Fitting a minibinder to Neorickettsia ribose 5-phosphate isomerase B

This site asks a binder to cover a mixed surface. Nonpolar helical side chains lie among charged groups and loops, so greasy patches must be buried without leaving polar atoms short of partners. The binder is a 93-residue minibinder, and the target is ribose 5-phosphate isomerase B from Neorickettsia.

Target sequence: MRVSIGADHAGFALKAVLIDFFKARGCSPVDRGAYCSDVSDYPDFAKSVSLDVLDGRVDFGILICGSGIGMSITANRYKKIRAALCYDVRAAKMAREHNDANVLCLAGRALTVSRCLEIVEVFVSSEFSCEERHKKRIEKIDVGGE

Starting binder: DDDRYTLAELLEFFAEARPYLRSRLSFYRAGRSALRDFREYYRSNGRSSSSSDEEDLSEDLRELYREFERALAMSDEELEERVRREEEEERRR

This is the structural model for those sequences.
């Protein structure tokens, strides 16, 4: 499993914990939150992670900001990105099973570490149900901005 | 999206996160990585991680900050060796 992780300054700590979480499980996550003079704000990190997903470099993206909202809004501007802002494990499970979400957004200032780890575990371990009604809804999502 | 996220908030997160990291090595690796990103963010935005930020920390958080700062200055091999030594010393107590 391949993951790309981005965060603004409110998510640096959670990003670092998640990178270690995936490494301990034999994964090599892509860190898209490495700051430099050209990359300074959450829309930039949301773009980098979304492109990693769209270009097939990773299976999932994870985006972290204070509330998770800005990351979700930005990521969903990219066609074929289905970013889900999840505040609990039920949302993460449904996002995967029903919506085939490919990007998880997390609230770095609103959730505890333990809650975030549970959400991430459920998100990456849940599979899309492949039910026809869900596939048809996803098709409508993917053409809705055209 | 919160311009007031502080060094203290960063360190408080890691104090809370400590039991959820699998090992002492994992803890220091995560902490130094986050400190690196934090410093680069403020440097890139025309701010420095000044000594006044450090002076606002509680005694416990200041010690944690210095631990991460030392880890940031180490190679991976040096950090691994230091952690191994610390774990051995703790086991003897």
């Amino acid at each position: 499993m391949r993951v790309s992780i981005g965060a603004d300054h409110a998510g640096f700590a959670l990003k670092a914990v998640l990178i270690d979480f995936f490494k301990a499980r034999g994964c090599s996550p892509v860190d898209r939150g490495a700051y430099c003079s050209d990359v300074s704000d959450y829309p930039d990190f949301a773009k980098s992670v979304s492109l990693d997903v769209l270009d097939g470099r990773v299976d999932f993206g994870i985006l972290i900001c204070g509330s998770g909202i800005g990351m979700s809004i930005t990521a969903n501007r990219y066609k074929k990105i289905r970013a889900a802002l999840c505040y609990d494990v039920r949302a993460a499970k449904m996002a995967r099973e029903h919506n085939d979400a490919n990007v998880l957004c997390l609230a770095g200032r609103a959730l505890t570490v333990s809650r975030c780890l549970e959400i991430v575990e459920v998100f990456v371990s849940s599979e899309f149900s492949c039910e026809e009604r869900h596939k048809k809804r996803i098709e409508k999502i993917d053409v809705g901005g055209e | 999206d919160d311009d007031r996220y502080t060094l203290a908030e960063l360190l408080e997160f890691f104090a809370e996160a400590r039991p959820y990291l699998r090992s002492r090595l994992s803890f220091y690796r995560a902490g130094r990585s986050a400190l690196r990103d934090f410093r680069e963010y403020y440097r890139s935005n025309g701010r420095s991680s000044s000594s006044s930020d450090e002076e606002d920390l509680s005694e416990d958080l200041r010690e944690l900050y210095r631990e991460f700062e030392r880890a940031l200055a180490m190679s991976d091999e040096e950090l691994e060796e230091r952690v191994r030594r610390e774990e051995e010393e703790e086991r003897r107590r």

Every structure and binding outcome here comes from computation, not experiment. Each trial changes the baseline, meaning the best binder so far, and is compared with it. Changed residues always belong to the binder.

Trial 1 puts tyrosine in place of Asp37, a second-helix residue that touches target Phe12 and forms a salt bridge with target Lys15, close to the like charge of target Asp31. If the binder takes on this change, its predicted engagement with the target is enhanced, and Tyr37 joins the baseline. The ring gives up the salt bridge but spreads across target His9, Phe12, Ala34, Tyr35 and Cys36. That broader coverage may explain the gain, although the binder's N-terminal loop also acquires backbone hydrogen bonds to target Arg109.

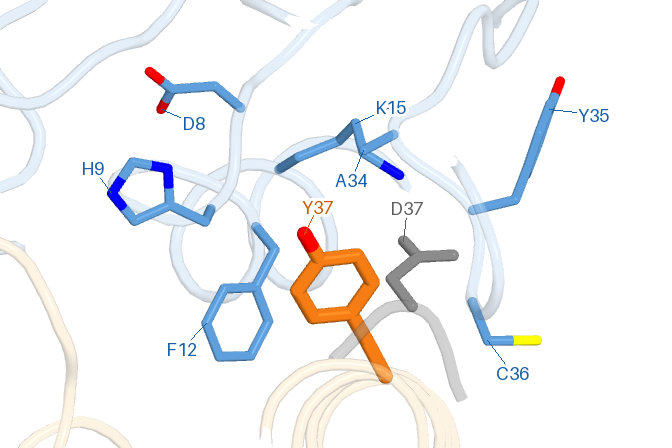
Tyrosine (orange) in place of Asp37 (gray), with target residues in blue, including His9, Phe12, Lys15 and Tyr35. Throughout, dashed lines are the polar contacts of just the one model drawn; the text follows the consensus of the predictions, so the two can differ.

Trial 2 puts asparagine in place of Ser49, a loop residue with no lasting target contact. Bearing this substitution, the binder is predicted to bind with about unchanged strength, so the baseline stays. Asparagine also remains clear of the target, which probably explains the indifference.

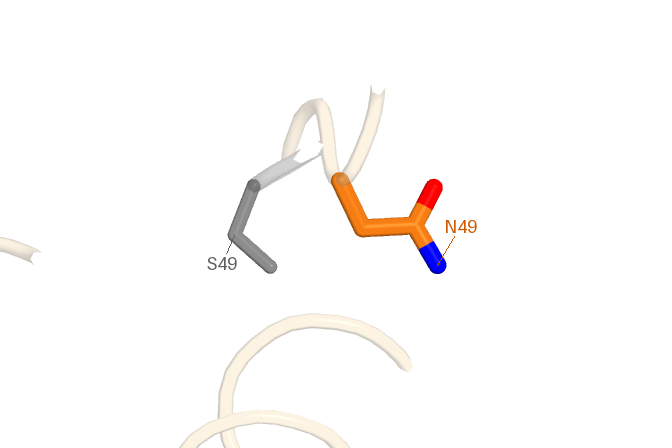
Asparagine in place of Ser49, with no target residue near enough to draw.

Trial 3 puts phenylalanine in place of Tyr41, which rests against target His9 from the second helix. Swap it in and the modelled binder ends up binding much like the baseline, which keeps its tyrosine. Phenylalanine holds the same contact, suggesting that the hydroxyl adds little.

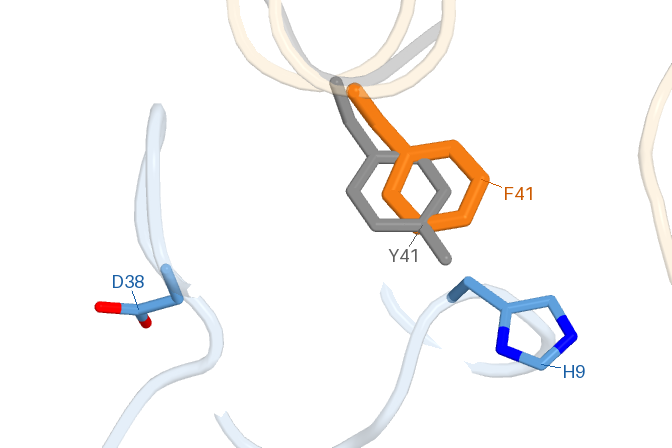
Phenylalanine in place of Tyr41, beside target His9 and Asp38.

Trial 4 puts glutamine in place of Tyr5, tryptophan in place of Leu10, aspartate in place of Phe13 and lysine in place of Ser26. On the target, Tyr5 touches Phe12, Ala13 and Arg109; Leu10 touches Phe12; Phe13 covers Ala13, Leu14, Val17 and Val113; and Ser26 meets Asp20. Computationally, this binder compares very unfavorably with the baseline. The pose shifts, and new salt bridges join binder Asp13 to target Arg109 and binder Lys26 to target Asp20. They apparently cannot repay the lost nonpolar contacts, though no single change can be blamed.

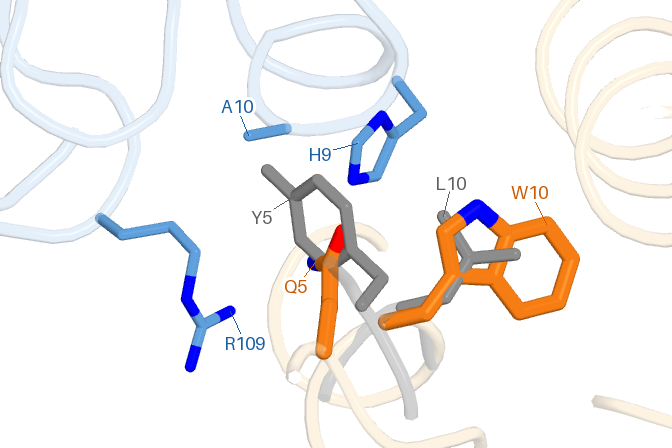
Glutamine in place of Tyr5 and tryptophan in place of Leu10 near target His9, Ala10 and Arg109, with the old binder overlaid on the new pose.

Trial 5 puts glutamine in place of Glu9, a first-helix residue salt-bridged to target Arg109. After this change, the binder shows rough parity in predicted affinity, and the baseline stands. Glutamine hydrogen-bonds to the same arginine, so a neutral partner seems sufficient.

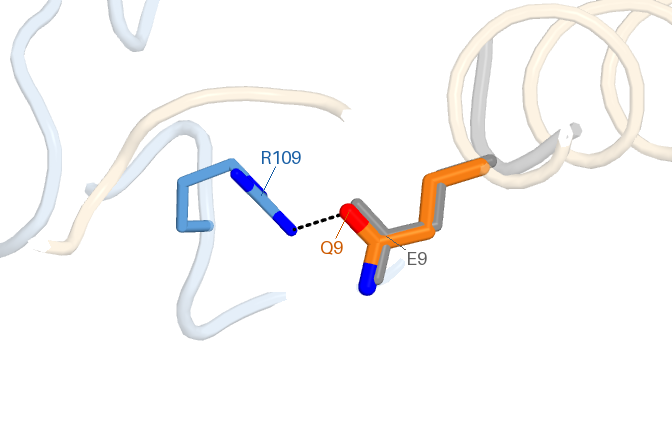
Glutamine in place of Glu9, beside target Arg109.

Trial 6 puts aspartate in place of Glu16, glutamine in place of Arg29, isoleucine in place of Ala34 and phenylalanine in place of Tyr37. The first three respectively touch target Val113, pair with target Asp20 and touch target Phe12, while Tyr37 covers target His9, Phe12 and the Tyr35 loop. This variant versus the baseline: weaker, by prediction. Binder Phe37 keeps the tyrosine's contacts and Ile34 gains some, but Asp16 and Gln29 lose hold of the target. Those losses or crowding by isoleucine could be responsible.

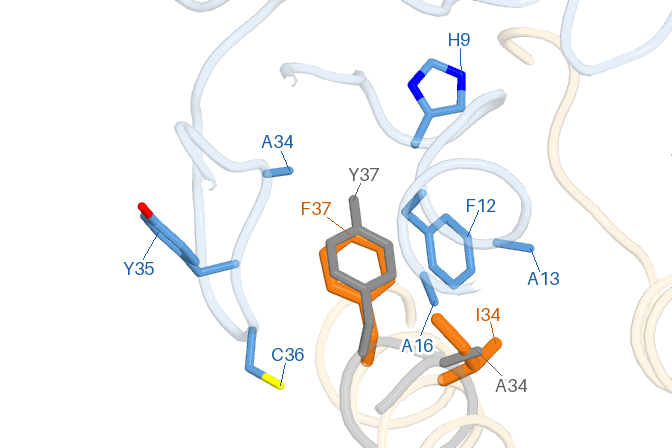
Phenylalanine in place of Tyr37 and isoleucine in place of Ala34, near target His9, Phe12, Ala16 and Tyr35.

Trial 7 puts leucine in place of Phe13, the first-helix ring lying over target Ala13, Leu14, Val17 and Val113. If the binder takes on this change, its engagement will likely be impaired. Leucine only grazes target Ala10, Ala13 and Gly108, the pose moves, and the N-terminal backbone bonds to target Arg109 disappear. Hydrophobicity alone seems insufficient: the patch appears to need the ring's size and flat shape.

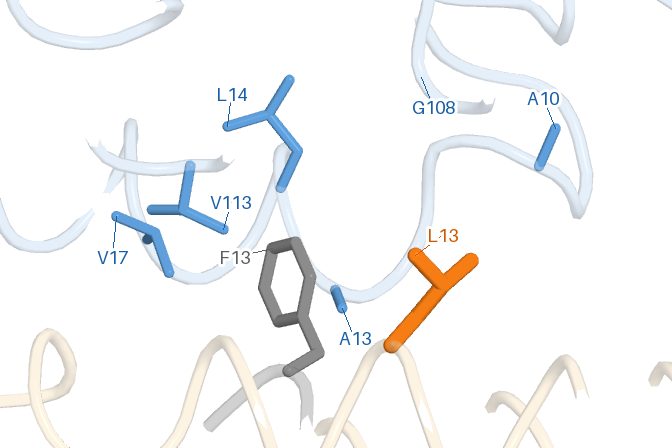
Leucine in place of Phe13, with target Ala13, Leu14, Val17 and Val113.

Trial 8 puts glutamate in place of both Asp2 and Asp3, alanine in place of Arg4 and tryptophan in place of Tyr20. Asp2 has no steady partner, Asp3 touches target Ala10, Asp3 and Arg4 make backbone hydrogen bonds to target Arg109, and Tyr20 lies against target Ser114 and Leu117. Bearing these substitutions, the binder is expected to bind less strongly. Binder Trp20 keeps the tyrosine's contacts, and Glu2 hydrogen-bonds to target His9, Gly66 and Ser67 but approaches the negative charge of target Asp8. That repulsion may contribute, as may the loss of both backbone bonds to the arginine.

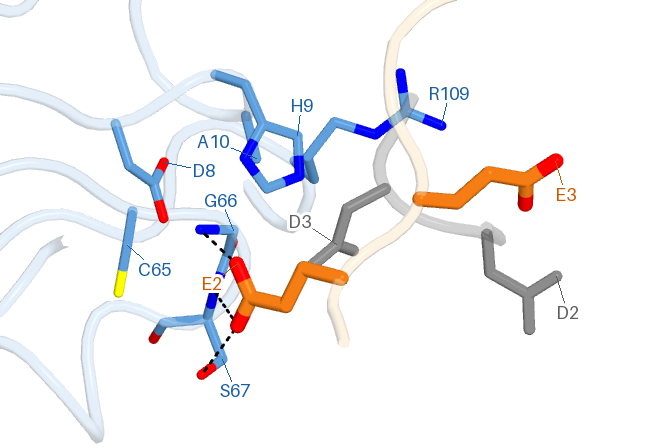
Glutamates in place of Asp2 and Asp3, near target Asp8, His9, Ser67 and Arg109.

Trial 9 puts serine in place of Asp3, lysine in place of Arg29, tyrosine in place of Glu40 and isoleucine in place of Tyr41. The outgoing residues engage target Ala10 and Arg109, Asp20, Cys36 and His9, respectively. Swap these in and the binder ends up far weaker in the prediction. Binder Tyr40 adds a hydrogen bond to the backbone of target Cys36, and Ile41 still meets target His9. However, Ser3 disengages and Lys29 loses the salt bridge, so the damage may come from loosening separate parts of the interface together.

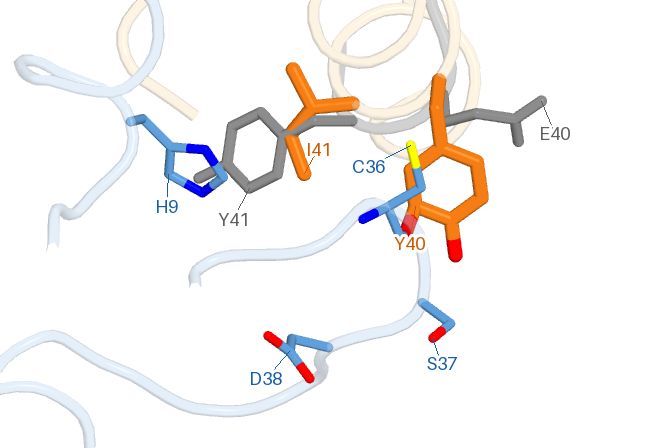
Tyrosine in place of Glu40 and isoleucine in place of Tyr41, near target His9, Cys36 and Ser37.

Trial 10 puts leucine in place of Phe13, isoleucine in place of Phe14, glutamine in place of Arg36 and tryptophan in place of Tyr41. Both phenylalanines contact target Ala13 and Val17, with Phe13 also reaching target Leu14 and Val113; Arg36 brushes target Cys36, and Tyr41 meets target His9. Computationally, this binder compares unfavorably with the baseline. Gln36 and Trp41 keep their predecessors' contacts, but Leu13 covers less of the patch and Ile14 hardly reaches it. Thinner nonpolar packing is the likely cost, consistent with trial 7.

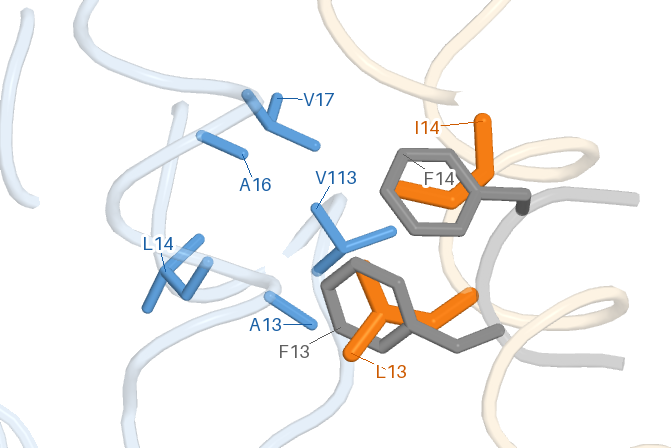
Leucine in place of Phe13 and isoleucine in place of Phe14, by target Ala13, Leu14, Val17 and Val113.

Trial 11 puts asparagine in place of Arg4, whose backbone hydrogen-bonds to target Arg109. After this change, predicted affinity is about level with the baseline, which is retained. The bond survives, presumably because it does not depend on the arginine side chain of the binder.

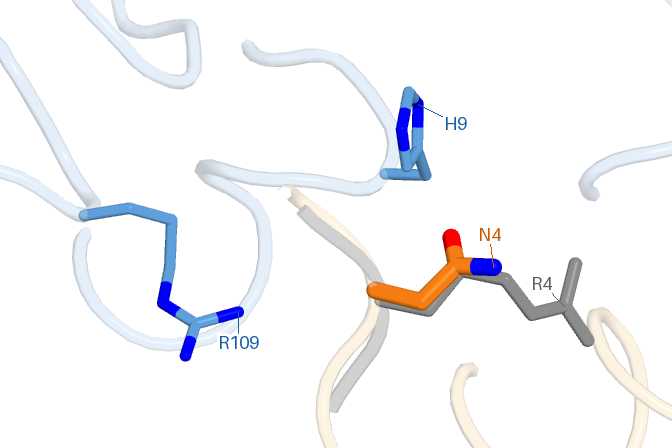
Asparagine in place of Arg4, near target His9 and Arg109.

Trial 12 puts leucine in place of Tyr5, valine in place of Ser26, threonine in place of Ala30 and tyrosine in place of Phe38. Tyr5 spans target Phe12, Ala13 and Arg109, while the others touch target Asp20, Ala16 and Phe12, respectively. This set versus the baseline: weaker in modelled binding. The pose shifts, with binder Leu5 touching only target His9, Val26 leaving target Asp20, and Tyr38 losing contact. Reduced coverage of target Phe12 is one plausible cause.

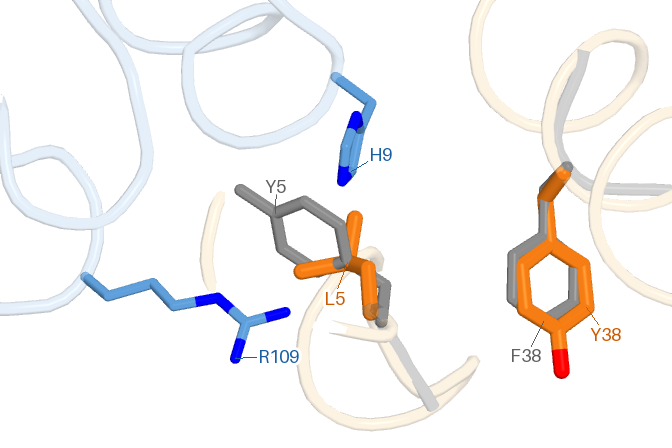
Leucine in place of Tyr5 and tyrosine in place of Phe38, with target His9 and Arg109 and the old binder overlaid on the new pose.

Trial 13 puts phenylalanine in place of both Tyr5 and Leu21, alanine in place of Arg29 and tyrosine in place of Ala34. Tyr5 touches target Phe12, Ala13 and Arg109, Leu21 skims target Val17 and Asp20, Arg29 pairs with that aspartate, and Ala34 meets target Phe12. If the binder takes on these changes, its engagement will likely be severely impaired. Binder Phe21 and Tyr34 gain contact, but Phe5 leaves target Phe12 and Ala13. Ala29 loses the salt bridge, although binder Arg22 supplies another. The added bulk may unsettle the fit, but the contacts do not explain so large a drop.

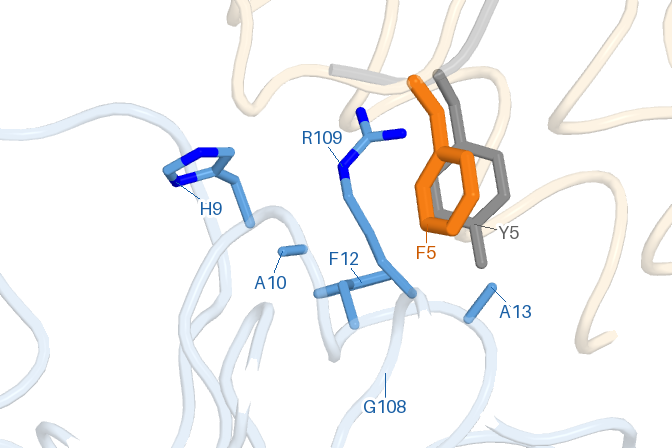
Phenylalanine in place of Tyr5, near target Ala10, Phe12, Ala13 and Arg109.

Trial 14 puts histidine in place of Arg4, tryptophan in place of Tyr5, isoleucine in place of Glu9 and aspartate in place of Glu40. The first three all engage target Arg109, Tyr5 also touches target Phe12 and Ala13, and Glu40 meets target Cys36. Bearing these substitutions, the binder is predicted to bind about as strongly as before, and the baseline stays. Ile9 forfeits the salt bridge, while His4 and Asp40 preserve the old contacts. Trp5 keeps the tyrosine's partners and hydrogen-bonds to the backbone of target Ala10, so a larger ring seems to fit.

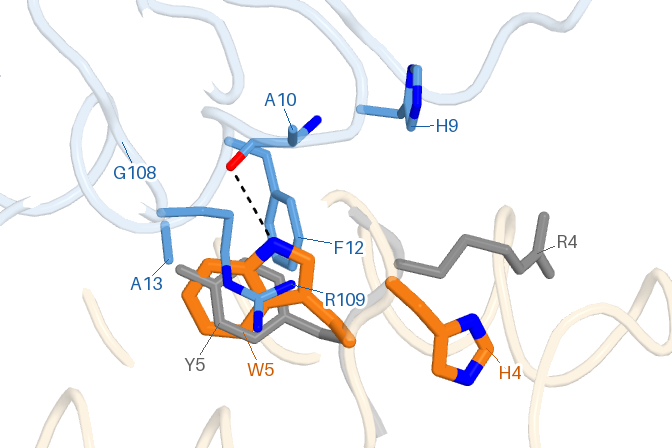
Tryptophan in place of Tyr5 and histidine in place of Arg4, near target Ala10, Phe12 and Arg109.

Trial 15 puts serine in place of Arg22, alanine in place of Ser26, glutamate in place of Tyr37 and asparagine in place of Tyr42. Arg22 touches target Ala24 near the like charge of target Arg25, Ser26 meets target Asp20, Tyr37 covers target His9, Phe12 and the Tyr35 loop, and Tyr42 grazes target His9 and Phe12. Swap these in and the binder ends up stronger by prediction, so all four enter the baseline. Ser22 hydrogen-bonds to target Asp20 through both backbone and side chain, Ala26 stays against that aspartate, and Asn42 is free. Glu37 restores the salt bridge to target Lys15, still near target Asp31. The new polar bonds and relief of repulsion around position 22 may outweigh the lost ring contacts, but no change is tested alone.

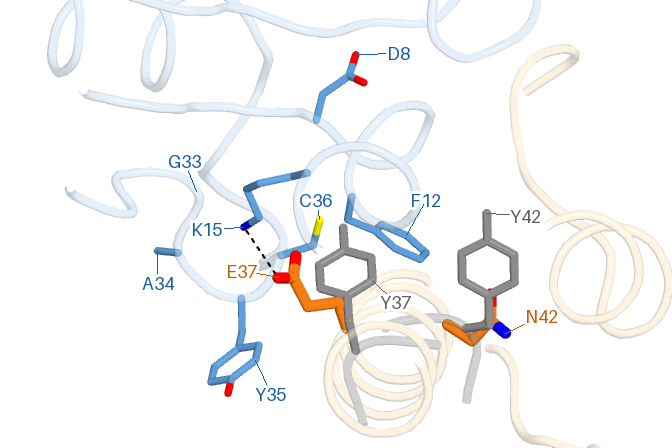
Glutamate in place of Tyr37 and asparagine in place of Tyr42, near target Phe12, Lys15 and Tyr35.

Trial 16 puts glutamate in place of Asp3 and leucine in place of each of Tyr20, Ala26 and Tyr41. The outgoing residues contact target Ala10 and Arg109, Ser114 and Leu117, Asp20, and His9, respectively. Computationally, this binder compares very unfavorably with the new baseline. Binder Glu3 loses target Ala10, Leu20 trades target Leu117 for Val113, and Ser22 loses its backbone bond to target Asp20. Leu26 may crowd that aspartate, though the other changes could matter as much.

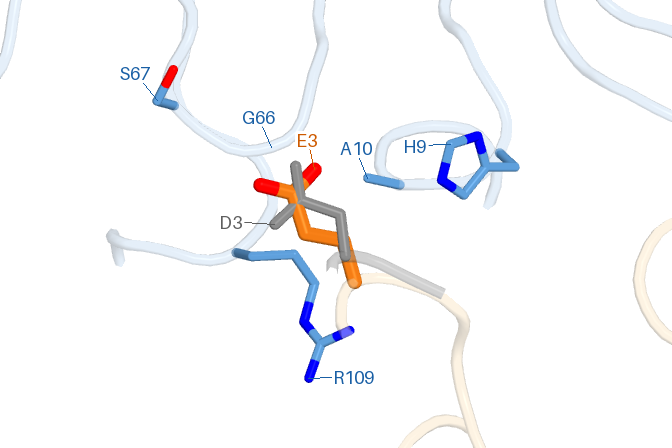
Glutamate in place of Asp3, near target His9, Ala10 and Arg109.

Trial 17 puts tyrosine in place of Leu10, tryptophan in place of Phe14, proline in place of Ser22 and methionine in place of Glu40. Leu10 brushes target Phe12 and Ala13, Phe14 touches target Ala13, Ser22 hydrogen-bonds to target Asp20, and Glu40 skims target Tyr35 and Cys36. After these changes, the binder shows a large loss in predicted affinity. Trp14 and Met40 gain contact, but Pro22 touches target Ala24 instead of bonding to the aspartate. Proline has neither a backbone NH nor a hydroxyl to donate, making it a plausible, unisolated cause.

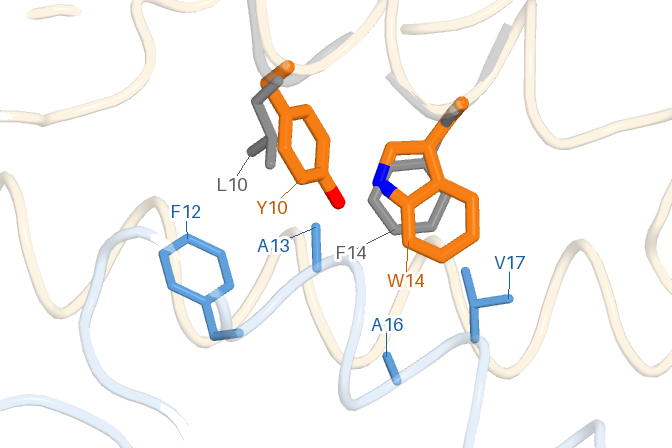
Tryptophan in place of Phe14 and tyrosine in place of Leu10, by target Phe12, Ala13, Ala16 and Val17.

Trial 18 puts threonine in place of Asp1, which touches target His9 from the tip of the chain. Threonine versus the baseline: about equivalent in predicted binding, and aspartate stays. The contact disappears, suggesting that it contributes little.

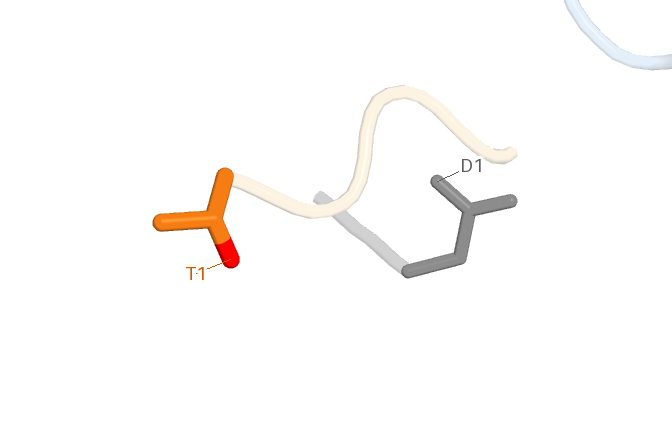
Threonine in place of Asp1, with the old binder overlaid on the new pose and no target residue close enough to draw.

Trial 19 puts valine in place of Ala17, a first-helix residue set against target Val113. If the binder takes on this change, its engagement will likely be greatly impaired. Valine touches both target Val17 and Val113, while binder Tyr5 loses target Ala10. The branched side chain probably overfills a tight space, and valine also suits a helix less well than alanine.

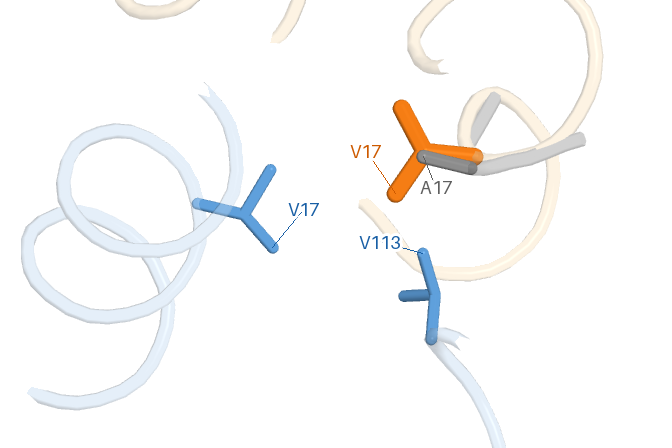
Valine in place of Ala17, with target Val17 and Val113.

The best design is the baseline from trial 15, carrying Ser22, Ala26, Glu37 and Asn42. Its interface is confidently modelled, and its predicted binding is far better than that of the starting binder.

Final binder: DDDRYTLAELLEFFAEARPYLSSRLAFYRAGRSALREFREYNRSNGRSSSSSDEEDLSEDLRELYREFERALAMSDEELEERVRREEEEERRR

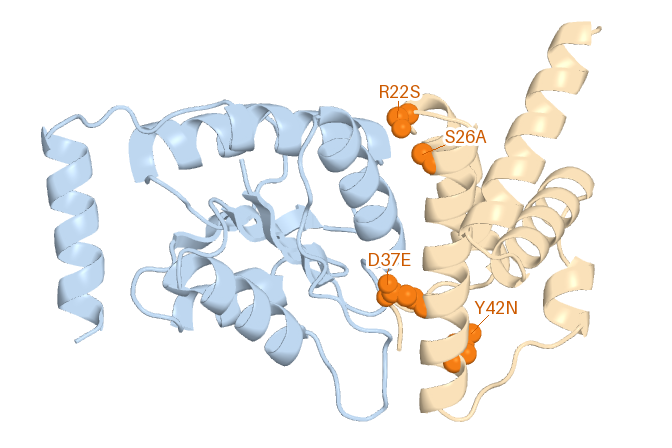
The whole final complex, with the target in pale blue, the binder in pale orange and side chains that differ from the start as orange spheres.

The predictions favor a closely fitted nonpolar core with polar bonds around it. The clearest requirements are binder Phe13 over target Ala13, Leu14, Val17 and Val113, and a small alanine at binder position 17 against target Val113. Leucine at the former and valine at the latter are each unfavorable alone.

With less certainty, they favor tyrosine or tryptophan at binder position 5, Phe14 on target Ala13, Tyr20 on target Ser114 and Leu117, and Phe38 on target Phe12, with alanines at binder positions 26, 30 and 34. Tyrosine or phenylalanine serves at position 41 against target His9. For polar contacts, they favor backbone bonds from binder positions 3 and 4 to target Arg109, and a hydrogen-bond donor such as Ser22 facing target Asp20. Binder position 37 can use tyrosine for broad coverage or, in the best combination, glutamate paired with target Lys15. Binder positions 1, 4, 9 and 49 tolerate the substitutions tried. The things to avoid are shrinking the central ring, adding bulk where the helices sit close, and giving up established hydrogen bonds merely to touch more surface.